# Binding a Paenibacillus HTH domain-containing protein

A methionine in one helix of the target, an HTH domain-containing protein from Paenibacillus, meets hydrophobic side chains from both a strand and a helix of a 63-residue minibinder.

Target sequence: MDSIKKIVIPNNDEDEFGRMFEIVTNKYHISTQSLGLITGIDEELINKQEYGHDLTTLKQLLVMLSTGMEQVGEDERVRGILEVLNQVFNITCQTIALYSKVDENDVEQMLNGNYDQISFENRYRIATTSIFLHYLFNKTSLR

Starting binder: KKNREIDLYPKSSGKVYIVIYDSNGRELAEFVMKADKSLQKKLLSADDEEALRFLFGHLFFFR

The two are predicted to dock like this:
Amino acid sequence: MDSIKKIVIPNNDEDEFGRMFEIVTNKYHISTQSLGLITGIDEELINKQEYGHDLTTLKQLLVMLSTGMEQVGEDERVRGILEVLNQVFNITCQTIALYSKVDENDVEQMLNGNYDQISFENRYRIATTSIFLHYLFNKTSLR
Amino acid sequence: KKNREIDLYPKSSGKVYIVIYDSNGRELAEFVMKADKSLQKKLLSADDEEALRFLFGHLFFFR
Repeated sequence: MDSIKKIVIPNNDEDEFGRMFEIVTNKYHISTQSLGLITGIDEELINKQEYGHDLTTLKQLLVMLSTGMEQVGEDERVRGILEVLNQVFNITCQTIALYSKVDENDVEQMLNGNYDQISFENRYRIATTSIFLHYLFNKTSLR
Repeated sequence: KKNREIDLYPKSSGKVYIVIYDSNGRELAEFVMKADKSLQKKLLSADDEEALRFLFGHLFFFR
């Protein structure tokens, strides 16, 4: 089935796995021991890189820790949390605003990408509350 | 120098399947996200830079 949309990322390197691994381990200093603990993949398999083992979870993590972390700013990350709370858990802007101790309009503006209309203090309140709600709901839900 | 591609397969079920390729066209990673019709429209109408930020912003927090 053909894709409906293609996103093109300029790239100067031929080994994308190696580049992502280098960014995460050398630039951001996450050790291979830590990657093993996070993914549940044996550190020896992570260190081999070259053997073509099923490293699906590691590859997903490396993409998010390299491309994701470098291309996505703080406000867009918070918007992402809000979208997941709404899409996965059906949590409303009202609920998030009550827990965050902000006006519902601030949460609505954050969700709509209008970050400049929200004080830094209230963005912080929304962000920390939404991260905690997301953690609690994922921990409670066996998803 | 070769470009990477990210292919998006929005489904009426409310899912978007995402395939990320390396510069040689080999599959690097796959993701699935839940996205209603409105969110799918935002994602599909965005330019590449905005779509990238929007997509990965959601993927940080989707299991």

That methionine is target M64. Elsewhere, the binder's first strand pairs with the target's N-terminal strand. All structures and shifts in binding described here come from computation, not experiment. Each variant modifies the working design, the best so far.

## The hydrophobic patch and its surroundings

Together, F31N, L44W and F56L give a predicted loss. Binder F31 in strand 3 and F56 in helix 2 originally cover target V63 and M64, while L44 in helix 1 meets target I4 and K5. The variant has no reliable pose, but removing both rings plausibly uncovers the patch.

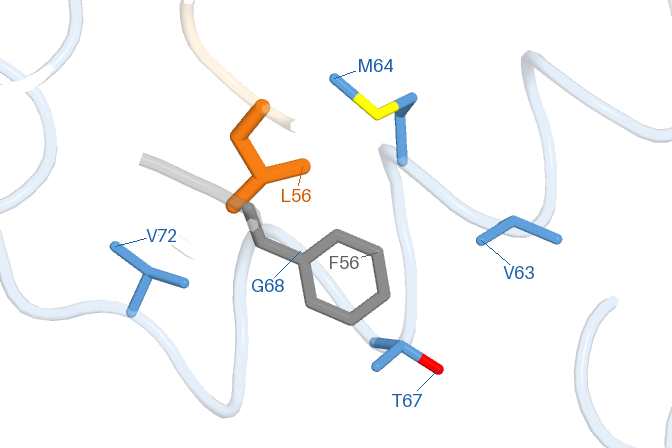
F56L beside target V63, M64 and G68, with the old side chain gray, the new orange and target residues blue. In every panel, a dashed line is a polar contact in that particular model; only those that persist from model to model count as bonds in the text.

With L8Y, S23H, K34L and A46E, the modelled interaction gets weaker. Binder L8 normally pairs with the backbone of target I4 and K5, and binder K34 lies against target Q87 and V88. Tyrosine might crowd the paired strands, though the new placement is uncertain.

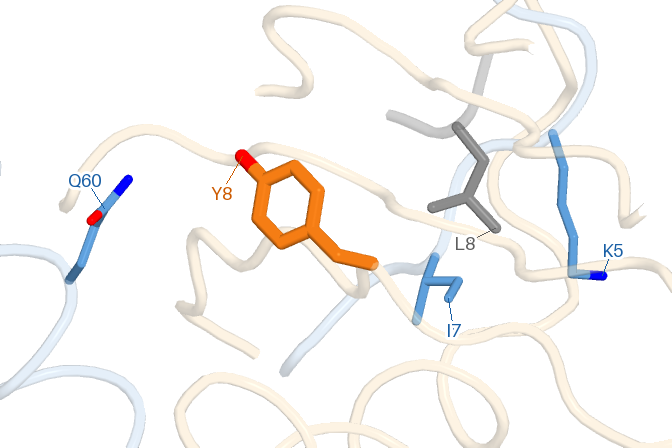
L8Y overlaid on the earlier pose, near target K5 and I7.

F31I, L44R and F61L are expected to reduce affinity. They remove binder rings from target M64 and, at position 61, from target I81, V84 and H134. Without a dependable pose, the cause stays open.

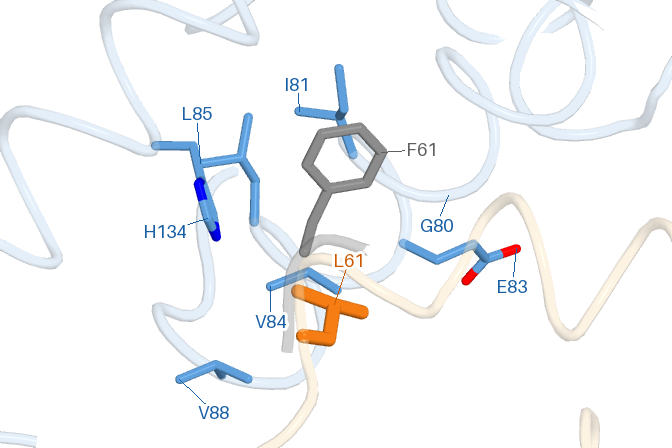
F61L overlaid on the earlier pose, near target I81, V84 and H134.

R4T, L44K, A46K and F61G bring a predicted gain and enter the working design. In strand 1, binder T4 keeps the backbone pairing with target I9 and trades a salt bridge for hydrogen bonds to target N11 and E16. Binder K46 and G61 retain backbone bonds to target K5 and H134 respectively, and binder K44 still touches target I4. The ring at 61 therefore seems dispensable.

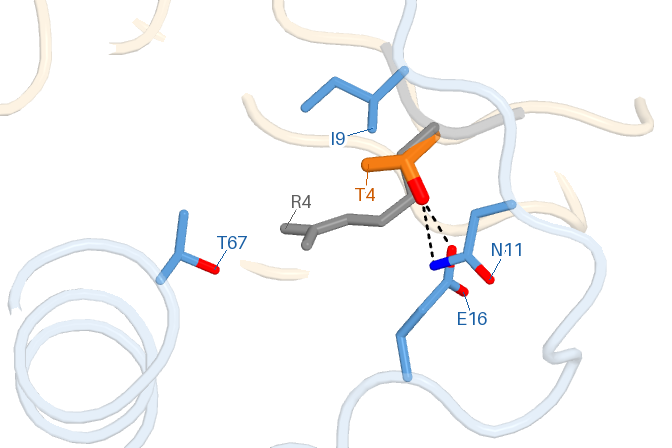
R4T with target I9, N11 and E16.

## Along the binder's helices

D7H, H58L and F62S are predicted to be advantageous and are carried forward. Binder H7 and L58 keep their respective target partners, K6 and E83, while S62 largely withdraws from target V84 and V88. Binder D36 and R63 gain hydrogen bonds to target Q87 and S141, so the benefit may be indirect.

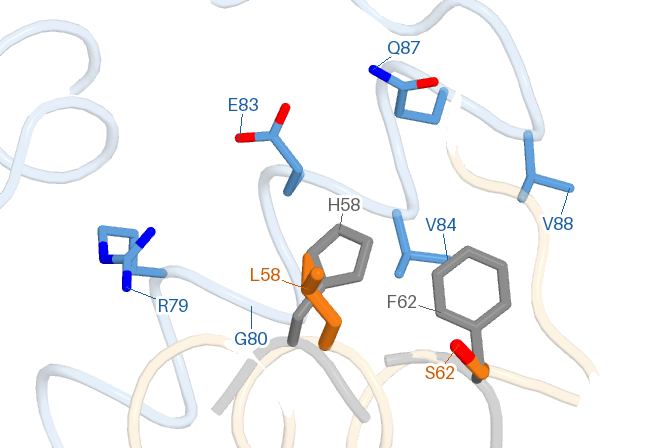
H58L and F62S near target E83, V84 and V88.

K2R, E30V, D48E and L59Y produce a large predicted loss. Beforehand, binder D48 hydrogen-bonds to the backbone of target V8, and binder L59 rests on target M64. A longer acid or a bulky ring could disturb these fits, but no trustworthy pose emerges.

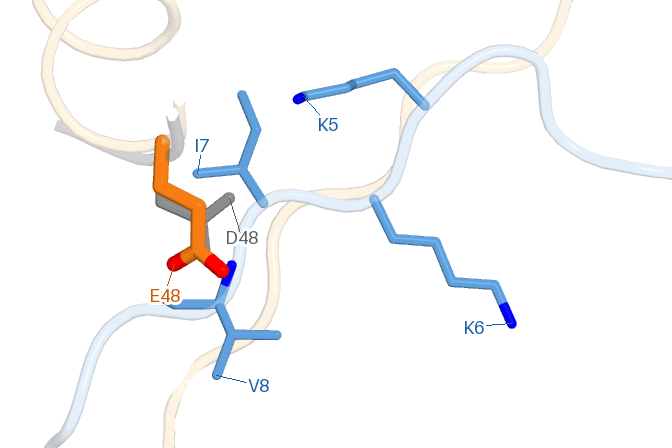
D48E overlaid on the earlier pose, near target I7 and V8.

The combination D22P, F56G, L58K and F60R is predicted to be very damaging. Binder F56 and F60 previously cover target M64, G68 and V72. The new geometry is unresolved, but glycine and arginine probably suit this nonpolar surface poorly, and glycine may also loosen helix 2.

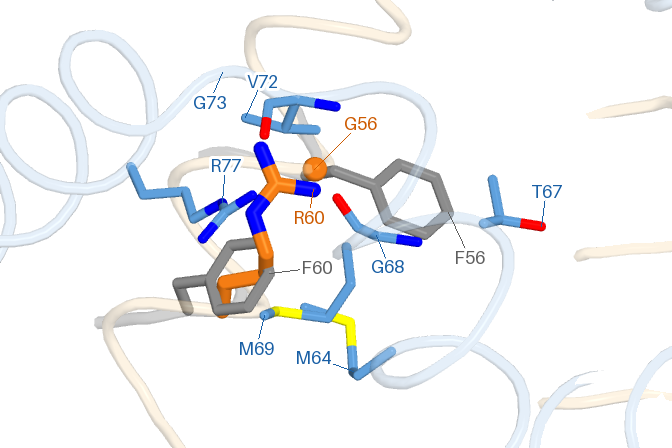
F60R and F56G overlaid on the earlier pose, near target M64, G68 and V72.

With P10K, V19I, L43I and G57A, the modelled interaction gets stronger, and the working design takes all four. Binder K10 forms a backbone bond with target D2; unlike proline, lysine has an amide hydrogen available for strand pairing. Binder I43 settles against target K5, while binder I19 has no lasting target contact. In helix 2, A57 meets target G80 and I81 and makes a backbone bond with target H134. Its methyl plausibly fills space beside the target glycine, although no change is tested alone.

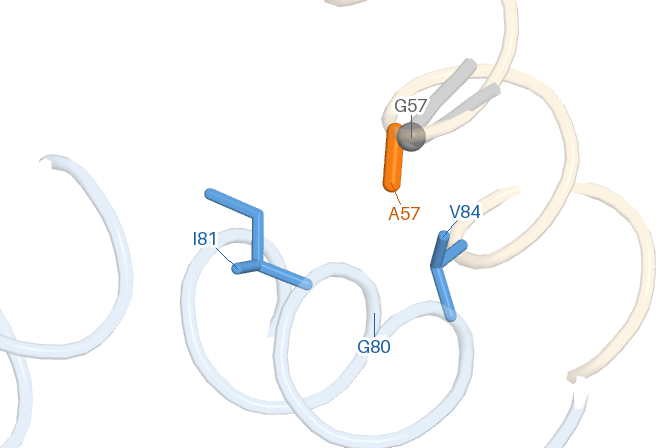
G57A near target G80 and I81, with the old binder overlaid on the new pose.

## The binder's sheet and neighboring helices

I6Q, D22H, F31H and A57N are expected to reduce affinity sharply. Binder D22 had faced the like-charged target D15, but any relief there is apparently outweighed. Although the variant cannot be placed reliably, polar groups at binder positions 31 and 57 seem poor partners for target V63 and I81.

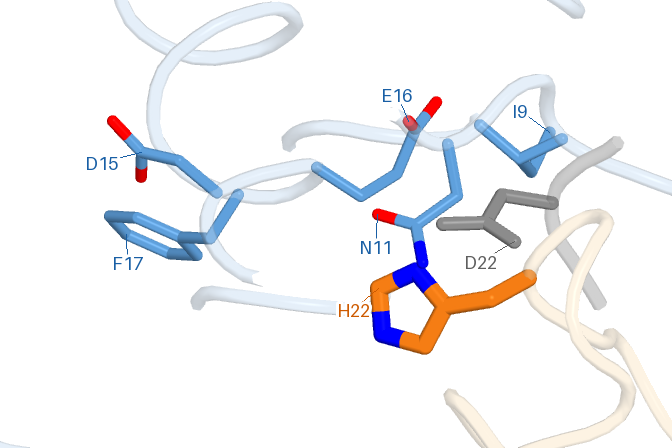
D22H near target D15, E16 and F17.

A large predicted loss follows F31W, K44E, L52A and L58T. Binder W31 keeps the same target partners, and binder E44 gains a backbone bond to target K5. However, the shorter A52 and T58 lose the leucines' packing against target I9, V72 and V84, suggesting that helix 2 needs their reach.

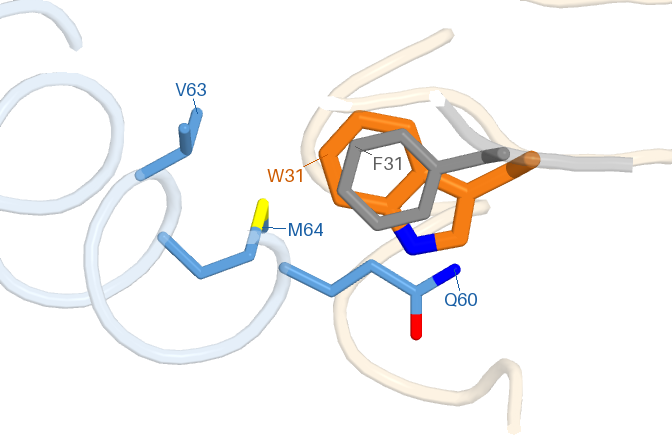
F31W against target Q60, V63 and M64.

T4H, L8I and I43Q are predicted to be very harmful. In the working design, binder T4 hydrogen-bonds to target N12 and D15, while binder L8 and I43 lean on target K5. Histidine may not reproduce threonine's short-range bonds, but the pose is too uncertain to tell.

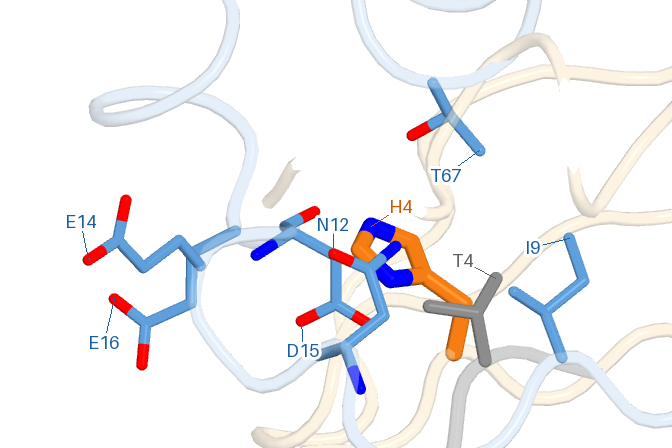
T4H overlaid on the earlier pose, near target I9, N12 and D15.

The modelled interaction becomes much weaker with T4Y, Y9L, K44W and F56S. Again a ring replaces binder T4, while serine removes the aromatic surface that covered target M64, M69 and V72. Either could matter, and no clear binding geometry separates them.

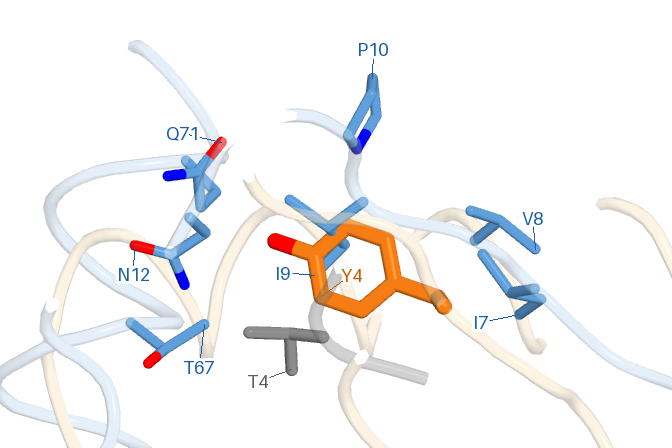
T4Y overlaid on the earlier pose, near target I9 and N12.

For D22P, K44R, E50R and F56Y, the predicted loss is also large. Binder E50 had sat near target E83, so arginine might ease repulsion. Yet tyrosine at 56 could bury a hydroxyl among the target's methionines, and proline could distort the binder loop. The unsettled pose leaves both ideas tentative.

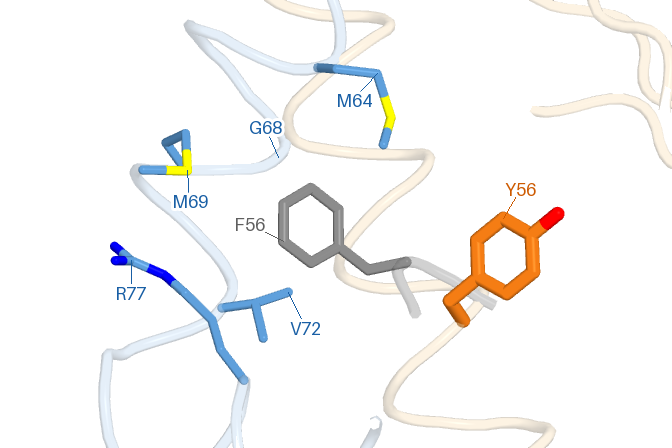
F56Y overlaid on the earlier pose, near target M64, M69 and V72.

N3S, Y9E and A29P are expected to reduce affinity greatly. Binder S3 loses asparagine's packing against target V8 and P10 and its bond to target N11, and binder E9 leaves target S3. Binder P29 still touches target K59 and V63, but nearby F31 loses target M64, perhaps because proline distorts strand 3.

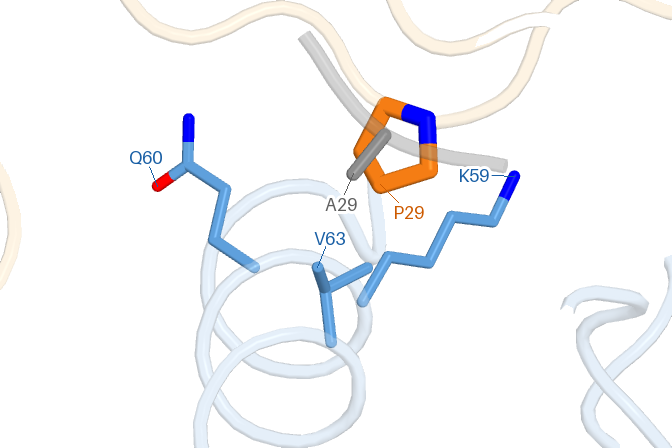
A29P with target K59, Q60 and V63.

Y17A, N24M and F31M are predicted to be strongly damaging. Binder A17 in strand 2 no longer reaches target M1, and binder M24 only grazes target E14. Binder M31 keeps target Q60 but loses V63 and M64, suggesting that a flexible chain substitutes poorly for the ring.

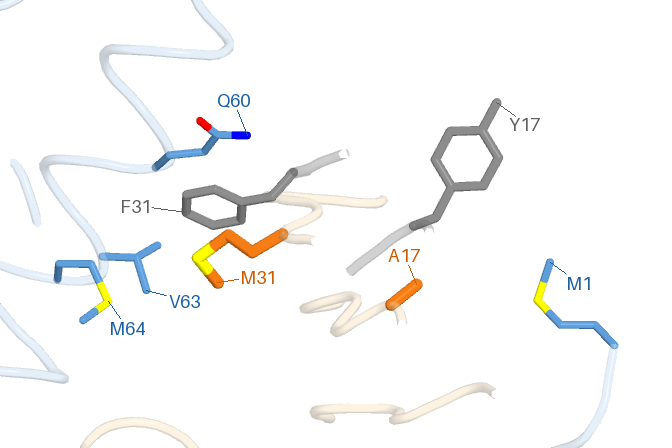
F31M and Y17A with target M1, Q60, V63 and M64.

## The face of helix 2

Y17I, E50D, A57Y and R63F make the modelled interaction far weaker. Binder Y57 reaches target E76 and R79 but gives up alanine's contacts with target I81 and H134, and binder R53 stops packing against target E76. Tyrosine is probably too large for alanine's niche. New packing between binder F63 and target M64 does not rescue the variant.

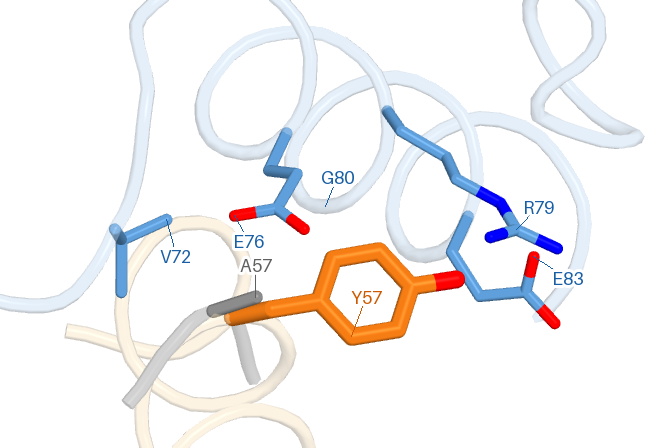
A57Y near target E76, R79 and G80, with the old binder overlaid on the new pose.

I6L, E49D and L52Y yield a predicted loss. Binder L6 preserves the pairing with target I7, and binder D49 avoids the like charge of target E76. Binder Y52 keeps target I9 but exchanges V72 for I7 and Q71. These contacts do not clearly explain the result.

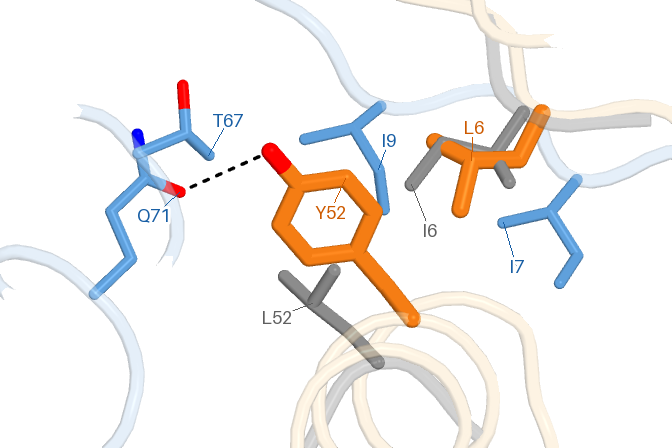
L52Y and I6L near target I7, I9 and Q71, with the old binder overlaid on the new pose.

## The whole interface

The best design carries R4T, D7H, P10K, V19I, L43I, L44K, A46K, G57A, H58L, F61G and F62S, and is predicted to bind far better than the start.

Final binder: KKNTEIHLYKKSSGKVYIIIYDSNGRELAEFVMKADKSLQKKIKSKDDEEALRFLFALLFGSR

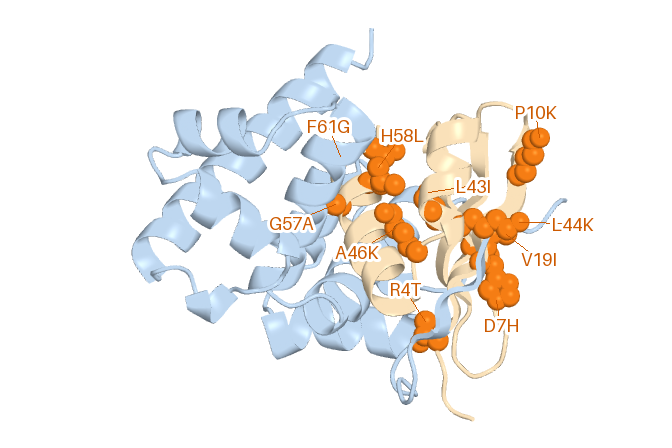
The final complex, with the target pale blue, the binder pale orange and changed side chains as orange spheres.

Because changes come in groups, preferences at single positions remain inferences. The predictions favor a binder strand that pairs with the target's N-terminal segment through positions 4, 6, 8 and 10, with a small hydrogen-bonding threonine at 4 and no proline at 10. They favor phenylalanines at binder positions 31 and 56 around target M64, leucines at 52 and 58, and a compact alanine at 57 against target G80 and I81. They disfavor shrinking those phenylalanines and leucines or making them polar, placing bulky rings at 4 or 57, and introducing proline into strand 3.